Mutating an antibody Fv against an Aureispira HTH merR-type domain-containing protein

The target is an HTH merR-type domain-containing protein from Aureispira, possibly just one domain of it: MSTLHQLAIGLSVSEKTLHAWNKSFKLTPTLNVEGHLVYTPSEKDLLLQIHHLIKERGFTIAGAKKELKKGPLDEKKKETIQKWREIQQFLVQLKDSID

The starting Fv, with VH and VL each numbered sequentially: VH: QVQLVQSGAEVKKPGSSVKVSCKASGGDSDIIGASWVRQAPGQGLEWMGGIDDEDDDINYAQKFQGRVTITADESSAYMELSSLRSEDTAVYYCATIDPDSDLFPFGYWGQGTLVTVSS VL: DIQMTQSPSTLSASVGDRVTITCRASQNIDDQLAWYQQKPGKAPNLLIYKASSLQTGVPSRFSGSGSGTEFTLTISSLQPDDLATYYCQQQYQGLTFGQGTKVEVK

Computed backbone of the complex, before any changes:
Amino acid sequence: MSTLHQLAIGLSVSEKTLHAWNKSFKLTPTLNVEGHLVYTPSEKDLLLQIHHLIKERGFTIAGAKKELKKGPLDEKKKETIQKWREIQQFLVQLKDSID
Amino acid sequence: QVQLVQSGAEVKKPGSSVKVSCKASGGDSDIIGASWVRQAPGQGLEWMGGIDDEDDDINYAQKFQGRVTITADESSAYMELSSLRSEDTAVYYCATIDPDSDLFPFGYWGQGTLVTVSS
Amino acid sequence: DIQMTQSPSTLSASVGDRVTITCRASQNIDDQLAWYQQKPGKAPNLLIYKASSLQTGVPSRFSGSGSGTEFTLTISSLQPDDLATYYCQQQYQGLTFGQGTKVEVK
């Protein structure tokens, strides 16, 4: 489970962006006991795909929605998503070492 | 109802920079999702970049990456193009998305700003 | 980048003629295509969005069709006010315009 705040840092986007993507792509993160929005692993994977399509590939929100309906991404896109997962893990580890 | 009013024409020398402004007025006067499009004399339309109205993130066309900076405040958007060349002589338009619908891309356009780059 | 190719580049027609302008995308863009009209010295005006939806206030003689890679703007009976340059624009990935089609009086 990742918080909205952690994902914003890991993806280098604002929390406002993630709220907009929640609305546009119909994600429904839930509140944890501390009152923070958290995403499931599957929702996190979808956000990584959305970030790749919009910020790296230049898709519009409408284009990204249609692209996601086409099914699984090709191997190059999967490699990019894996690199983002690695970056996020690094940022989480860095945040934990500072705290 | 929304009107986009751009700053006036500019004459610039090669190597300098230009900053064009775009202000929303009438109706709901906030700038929403401002994009910049240019048109060289006798040529077609070319998208340069824009700010997403919901996340404040900026997207640039690859051709202009590194030379263009797009910013905004509450009611105005700005486009700055650096390292000007004669090929940058064009009319520069701002345009915005209808905030109530994903169905009206570039429904509102500014009047255009002529930027002339000459020695 | 998705390239948009319009044809013809210039079209001469008489008032009352049926005018057809085509736009081809270098890859599938589904229905994410808009058409604009631009008169000399003026900003473009939106005519058609999502390939076939008519913008409010646009005369019904304008229509759009197509999906995927092939799109058409049709003017059923050309009027003097329709003499302009027309542009298509894809809104799937980036925001690429076609090179334009200038419609002139024969």

Every structure and every effect on binding here comes from a computational prediction, and none is measured.

Trial 1. What is modeled here is VL tyrosine 92 to serine, and it appears to impair binding. In the template, which for now is the starting Fv, this CDR-L3 tyrosine rests against the target's Phe59, Gly63 and Lys66 and hydrogen bonds to Glu67, while its backbone pairs with that of Thr60. With serine, the Fv cannot be placed reliably. Serine is probably too small to cover the same surface, and the template stays as it is.

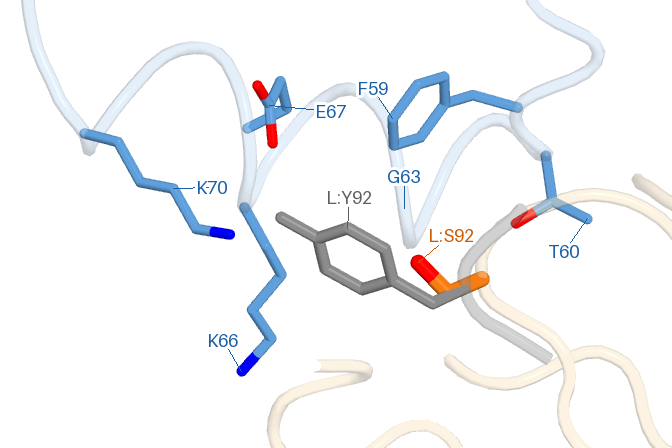
VL tyrosine 92 (gray) to serine (orange), with the target's Phe59, Thr60, Gly63, Lys66 and Glu67 in blue. Dashes in these pictures mark polar contacts in a single prediction; the description keeps to bonds found in a majority of the models.

Trial 2. According to the prediction, VH aspartate 55 to glutamate plus VL tyrosine 92 to histidine makes the Fv worse at holding the target. VH Asp55, in CDR-H2, touches and hydrogen bonds to the target's Thr17. The mutant has no trustworthy pose, so there are no new contacts to compare. Histidine's smaller, more polar ring may be a poor stand-in for tyrosine, but the longer glutamate could also be responsible. Neither is kept.

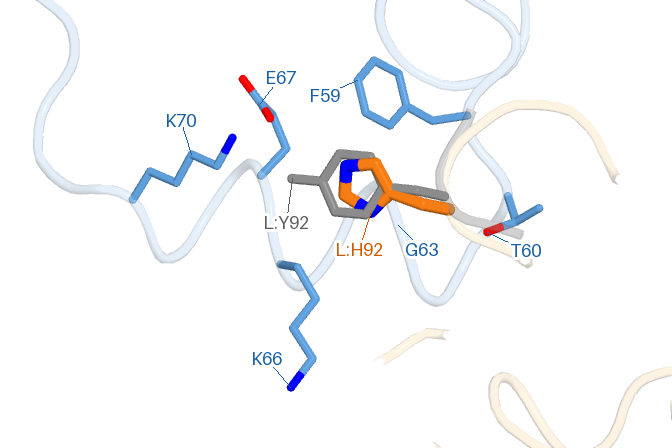
VL tyrosine 92 to histidine, with the target's Phe59, Gly63, Lys66 and Glu67.

Trial 3. Consider VH aspartate 53 to leucine. Relative to the template, predicted affinity is raised. This CDR-H2 aspartate only grazes the target's Lys16, and the leucine makes no consistent contact, so the contacts do not explain the gain. The mutant becomes the template.

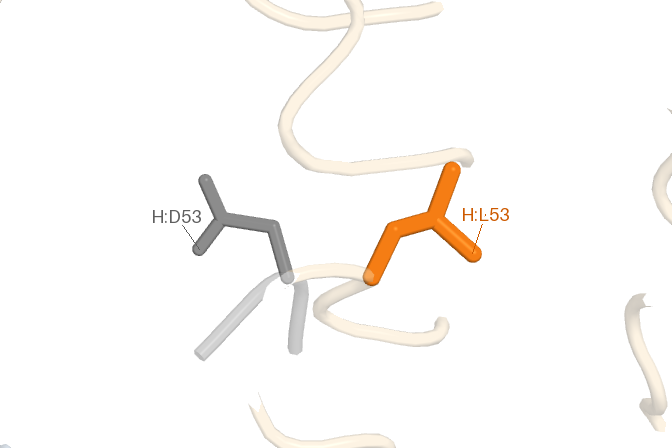
VH aspartate 53 to leucine, with no target residue close enough to draw.

Trial 4. VL glutamine 32 to leucine, compared with the template, produces tighter predicted binding. The glutamine, in CDR-L1, leans on the target's Lys66, and leucine keeps that contact while adding Ala62. An alanine methyl and the hydrocarbon stem of a lysine form a small nonpolar patch, which plausibly suits leucine better than a polar amide. VL Leu32 is carried forward.

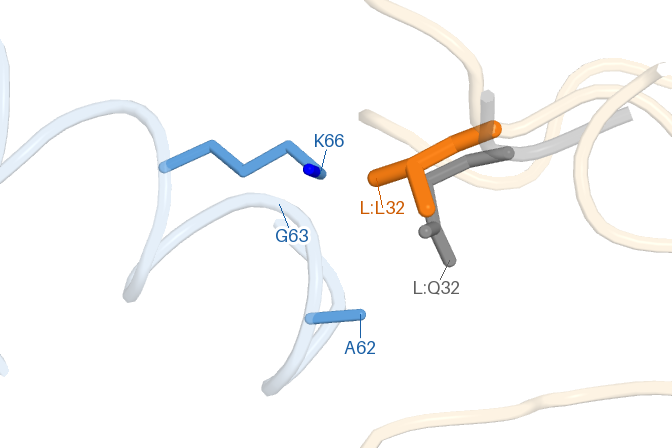
VL glutamine 32 to leucine, with the target's Ala62, Gly63 and Lys66.

Trial 5. Were the Fv to take on VL glutamine 93 to arginine, the expected result would be no real change in binding. The CDR-L3 glutamine hydrogen bonds to the backbone of the target's Arg57 and lies against Phe59. Arginine gives up that bond and spreads over Arg57, Gly58 and Phe59, while VH Leu103 picks up the target's Ala62. The extra packing may be offset by the lost bond and by two positive charges sitting close together. The template keeps glutamine.

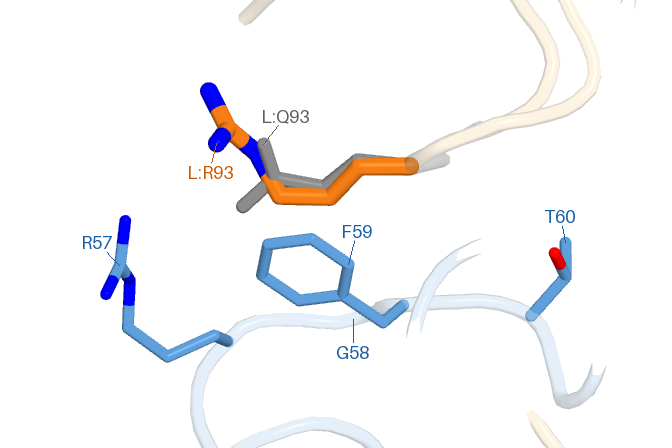
VL glutamine 93 to arginine, with the target's Arg57, Gly58 and Phe59.

Trial 6. Here the model has VH aspartate 52 to asparagine together with VH phenylalanine 104 to leucine, and the pair appears to enhance binding. VH position 52, in CDR-H2, has no lasting target contact with either residue. In CDR-H3, Phe104 touches the target's Ile61, whereas Leu104 touches Thr60. Leucine may fit more comfortably there, but this trial cannot separate its effect from the removal of a charge. Both mutations enter the template.

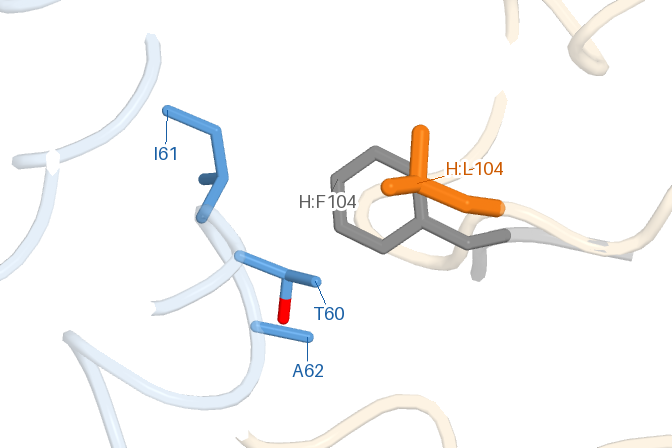
VH phenylalanine 104 to leucine, with the target's Thr60, Ile61 and Ala62.

Trial 7. The prediction is that VH leucine 104 to phenylalanine with VL leucine 95 to tyrosine leaves the Fv no better or worse at holding the target. The restored VH Phe104 loses leucine's contact with the target's Thr60 and finds no steady replacement. VL position 95, in CDR-L3, meets Thr60 as either leucine or tyrosine. Both mutations could be neutral, or a loss at one could cancel a gain at the other. The template is unchanged.

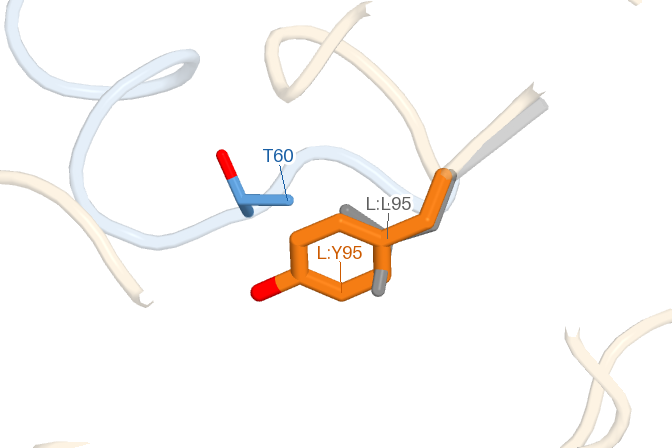
VL leucine 95 to tyrosine, with the target's Thr60.

Trial 8. Take VH aspartate 57 to lysine along with VL tyrosine 92 to aspartate. Predicted affinity falls far below the template's. VH Asp57, in CDR-H2, forms a salt bridge with the target's Lys55. Lysine still touches that residue and bonds to its backbone, but now puts positive beside positive. VH Ile58 and Asn59 also lose hydrogen bonds to Lys55, and VH Asp55 leaves the target's Lys16. VL Asp92 keeps the backbone bonds to the target's Thr60 and gains a salt bridge with Lys66, but loses the Gly63 contact and the hydrogen bonds to Glu67 and Lys70, and sits near the negative Glu67. Either charge clash could contribute, as could the missing ring. Both mutations are dropped.

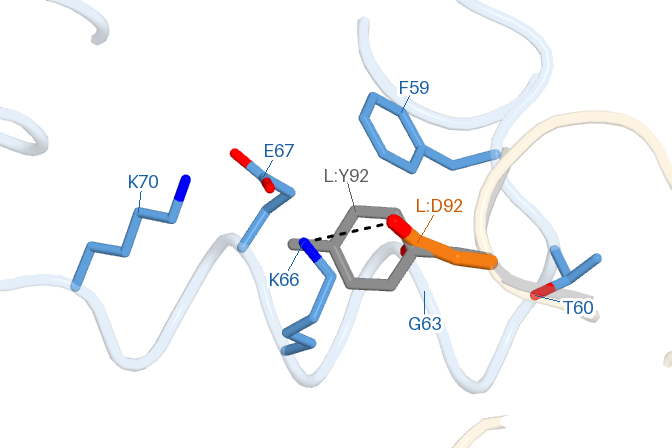
VL tyrosine 92 to aspartate, with the target's Phe59, Thr60, Lys66, Glu67 and Lys70.

Trial 9. VL leucine 32 to tyrosine gives looser modeled binding than the template. Both residues contact the target's Ala62 and Lys66, but with tyrosine the neighboring VL Asp31 loses its salt bridge to Lys66. Farther away, VH Asp55 trades packing on the target's Thr17 for a backbone bond to it and a contact with Ala20, and VH Asp102 reaches Ile61. The bulkier ring may be nudging the whole interface out of position. Leucine stays.

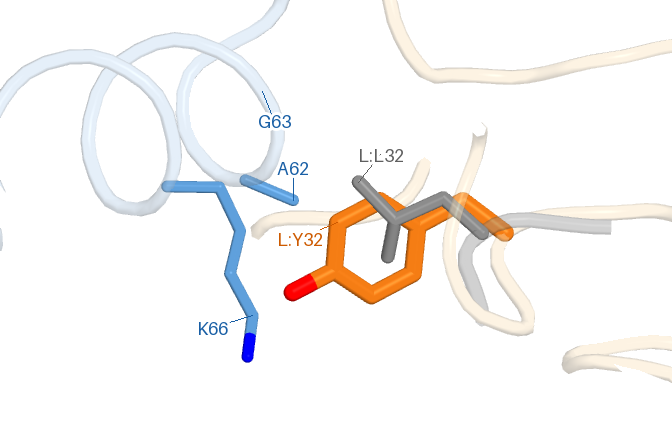
VL leucine 32 to tyrosine, with the target's Ala62, Gly63 and Lys66.

Trial 10. If the Fv took on VH leucine 104 to tyrosine and VL leucine 32 to glutamine, the predicted result would be a large loss of binding. VH Tyr104 still touches the target's Thr60, and VL Gln32 still touches Ala62 and Lys66, so the contacts alone do not account for it. Trial 4 suggests that returning to glutamine costs something, and that leucine's advantage lies in its nonpolar character more than its reach. The tyrosine's share is unknown. Both leucines remain.

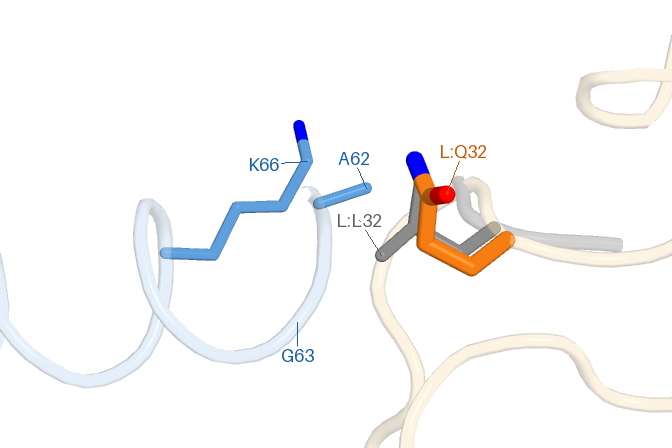
VL leucine 32 to glutamine, with the target's Ala62, Gly63 and Lys66.

Trial 11. The modeled change is VH aspartate 57 to asparagine plus VL leucine 95 to tyrosine, and it appears to strengthen binding. VH Asn57 exchanges the salt bridge with the target's Lys55 for a hydrogen bond, and nestles against both Ile54 and Lys55. VL Tyr95 meets the target's Thr60 as leucine did. CDR-H2 also rearranges its contacts: the VH Leu53 backbone bonds to the target's Lys16, VH Asp55 leaves Lys16 to touch and hydrogen bond to Trp21, and VH Ile58 and Asn59 lose their bonds to Lys55. A neutral amide may sit more easily beside the hydrophobic Ile54, though neither mutation is tested alone. Both join the template.

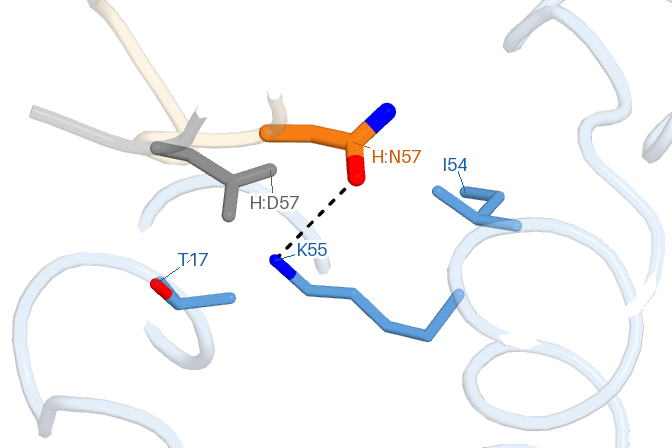
VH aspartate 57 to asparagine, with the target's Thr17, Ile54 and Lys55.

Trial 12. By the prediction, VL glycine 94 to leucine makes the Fv neither better nor worse at holding the target. This CDR-L3 position pairs backbone to backbone with the target's Gly58, a bond that survives the new side chain. Leucine adds packing on Gly58, but VH Asn59 loses its own hydrogen bond to that residue, which may even things out. Glycine stays.

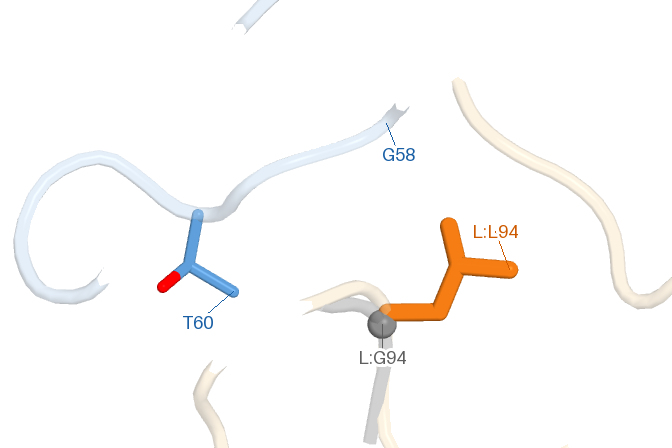
VL glycine 94 to leucine, with the target's Gly58 and Thr60.

Trial 13. Consider VL serine 52 to threonine combined with VL glutamine 93 to arginine. Computed affinity is neither raised nor lowered. VL position 52, in CDR-L2, makes no stable target contact either way. VL Arg93 again swaps the hydrogen bond to the target's Arg57 backbone for broader packing beside a like charge. Neither mutation is adopted.

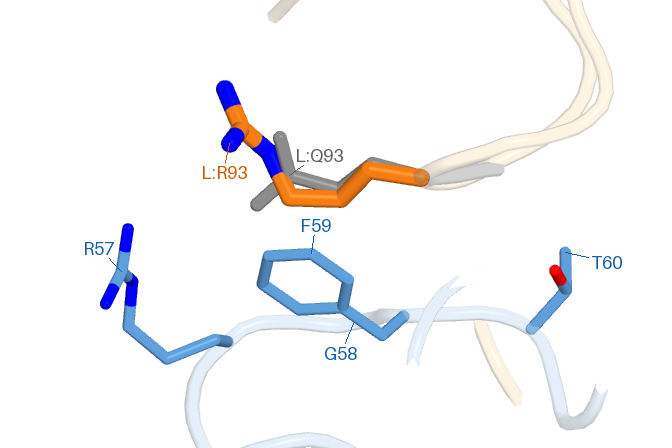
VL glutamine 93 to arginine, with the target's Arg57, Gly58, Phe59 and Thr60.

Trial 14. VH aspartate 28 to asparagine, set against the template, produces equivalent predicted binding. Neither residue at this CDR-H1 position engages the target consistently, which is probably why the charge matters little. VH Leu104 gains a contact with the target's Ala62 to no evident benefit, and the template stands.

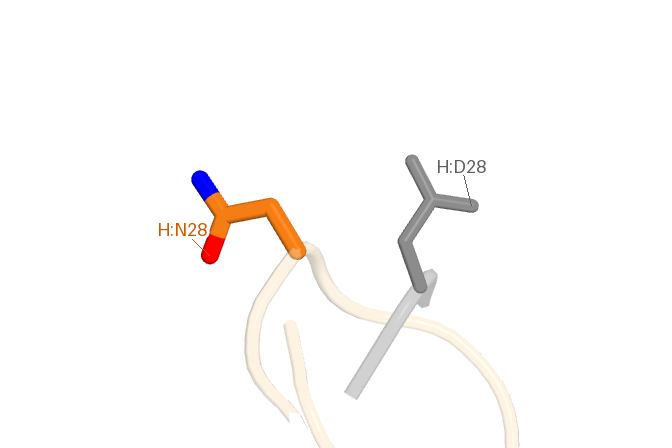
VH aspartate 28 to asparagine, with the old Fv laid onto the new pose and no target residue near enough to draw.

Trial 15. With VH aspartate 30 to threonine, the expected result would be essentially no change in binding. This CDR-H1 position also lacks a steady target contact before and after. A new contact between VH Asp100 and the target's Ser24 seems to add little, so aspartate is retained.

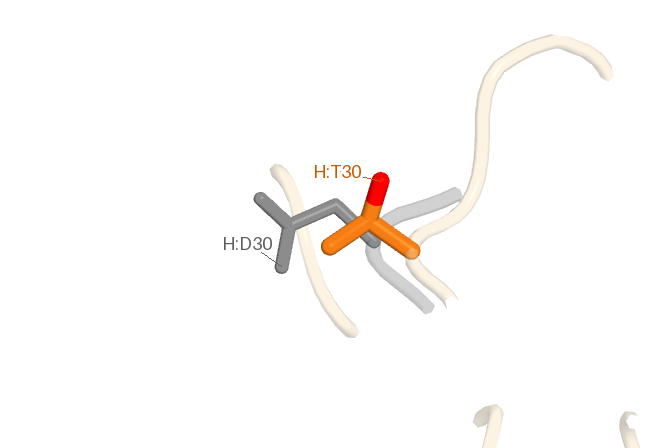
VH aspartate 30 to threonine, with no target residue within drawing range.

Trial 16. VL glutamine 93 to arginine is modeled alone on the present template, and it appears to leave binding unaffected. Once more arginine covers the target's Arg57, Gly58 and Phe59, but loses the hydrogen bond and brings its charge near Arg57. The agreement with trials 5 and 13 suggests a roughly even exchange. Glutamine stays.

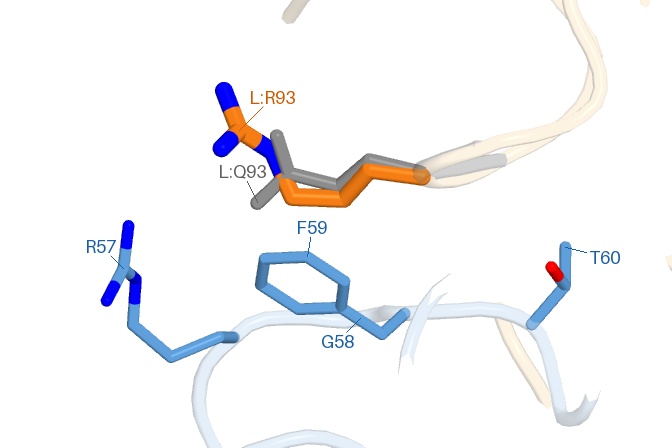
VL glutamine 93 to arginine, with the target's Arg57, Gly58 and Phe59.

Trial 17. According to the prediction, VL tyrosine 92 to phenylalanine leaves the Fv holding the target about as well as before. Phenylalanine keeps the packing on the target's Phe59 and Gly63 and the backbone bonds to Thr60, while losing the Lys66 contact and the hydrogen bond to Glu67. Set beside the serine, histidine and aspartate variants, this suggests that the six-membered aromatic ring is what counts and the hydroxyl is dispensable. The template keeps tyrosine.

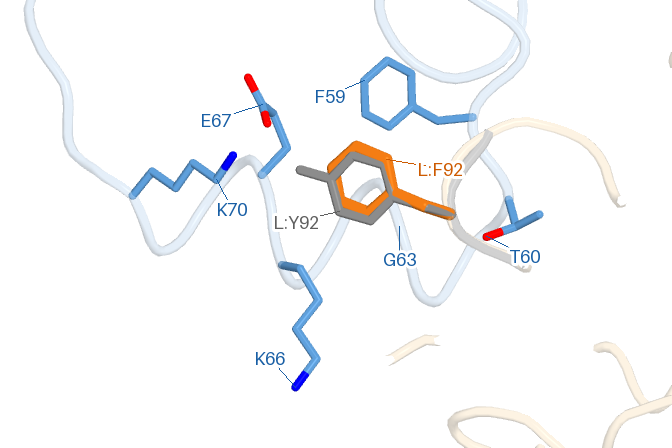
VL tyrosine 92 to phenylalanine, with the target's Phe59, Thr60, Gly63, Lys66 and Glu67.

The best design overall is the template from trial 11, which carries VH Asn52, Leu53, Asn57 and Leu104 with VL Leu32 and Tyr95. Its interface is modeled with confidence, and its predicted binding is far better than that of the starting Fv.

Its sequence is: VH: QVQLVQSGAEVKKPGSSVKVSCKASGGDSDIIGASWVRQAPGQGLEWMGGINLEDDNINYAQKFQGRVTITADESSAYMELSSLRSEDTAVYYCATIDPDSDLLPFGYWGQGTLVTVSS VL: DIQMTQSPSTLSASVGDRVTITCRASQNIDDLLAWYQQKPGKAPNLLIYKASSLQTGVPSRFSGSGSGTEFTLTISSLQPDDLATYYCQQQYQGYTFGQGTKVEVK

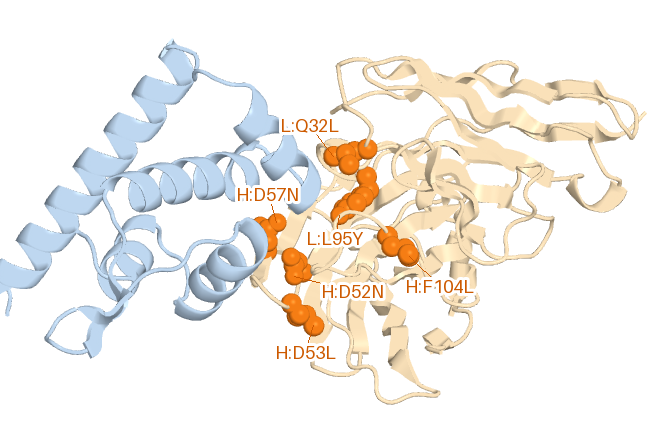
The whole final complex, with the target in pale blue, the Fv in pale orange and side chains that differ from the start as orange spheres.

So what does this target want? The predictions favor a CDR-L3 that hydrogen bonds along the target's loop at Gly58 and Thr60, with tyrosine or phenylalanine at VL 92 lying on Phe59 and Gly63. VL 93 and 94 are more forgiving, accepting arginine and leucine respectively without gain. Against the target's Ala62 and Lys66, the preference at VL 32 is for leucine, a medium-sized nonpolar side chain. VH Leu104, VL Tyr95 and VH Asn57, the last beside the target's Ile54 and Lys55, all belong to favored combinations, though none is shown to help alone. VH Leu53 does help alone, for no reason apparent in its contacts.

Around this core, the best model meets the target's lysines with aspartates: VH Asp56 with Lys16, VH Asp100 with Lys23, VH Asp102 with Lys65, and VL Asp30 and Asp31 with Lys66. These aspartates are never mutated, so their individual worth is unknown. VH Asp55 adds hydrogen bonds to the target's Thr17 and Trp21.

The predictions argue against serine at VL 92 and against glutamine or tyrosine at VL 32. With less certainty, since they appear only in double mutants, they also discourage histidine or aspartate at VL 92, glutamate at VH 55, tyrosine at VH 104, and a lysine at VH 57 facing the target's Lys55.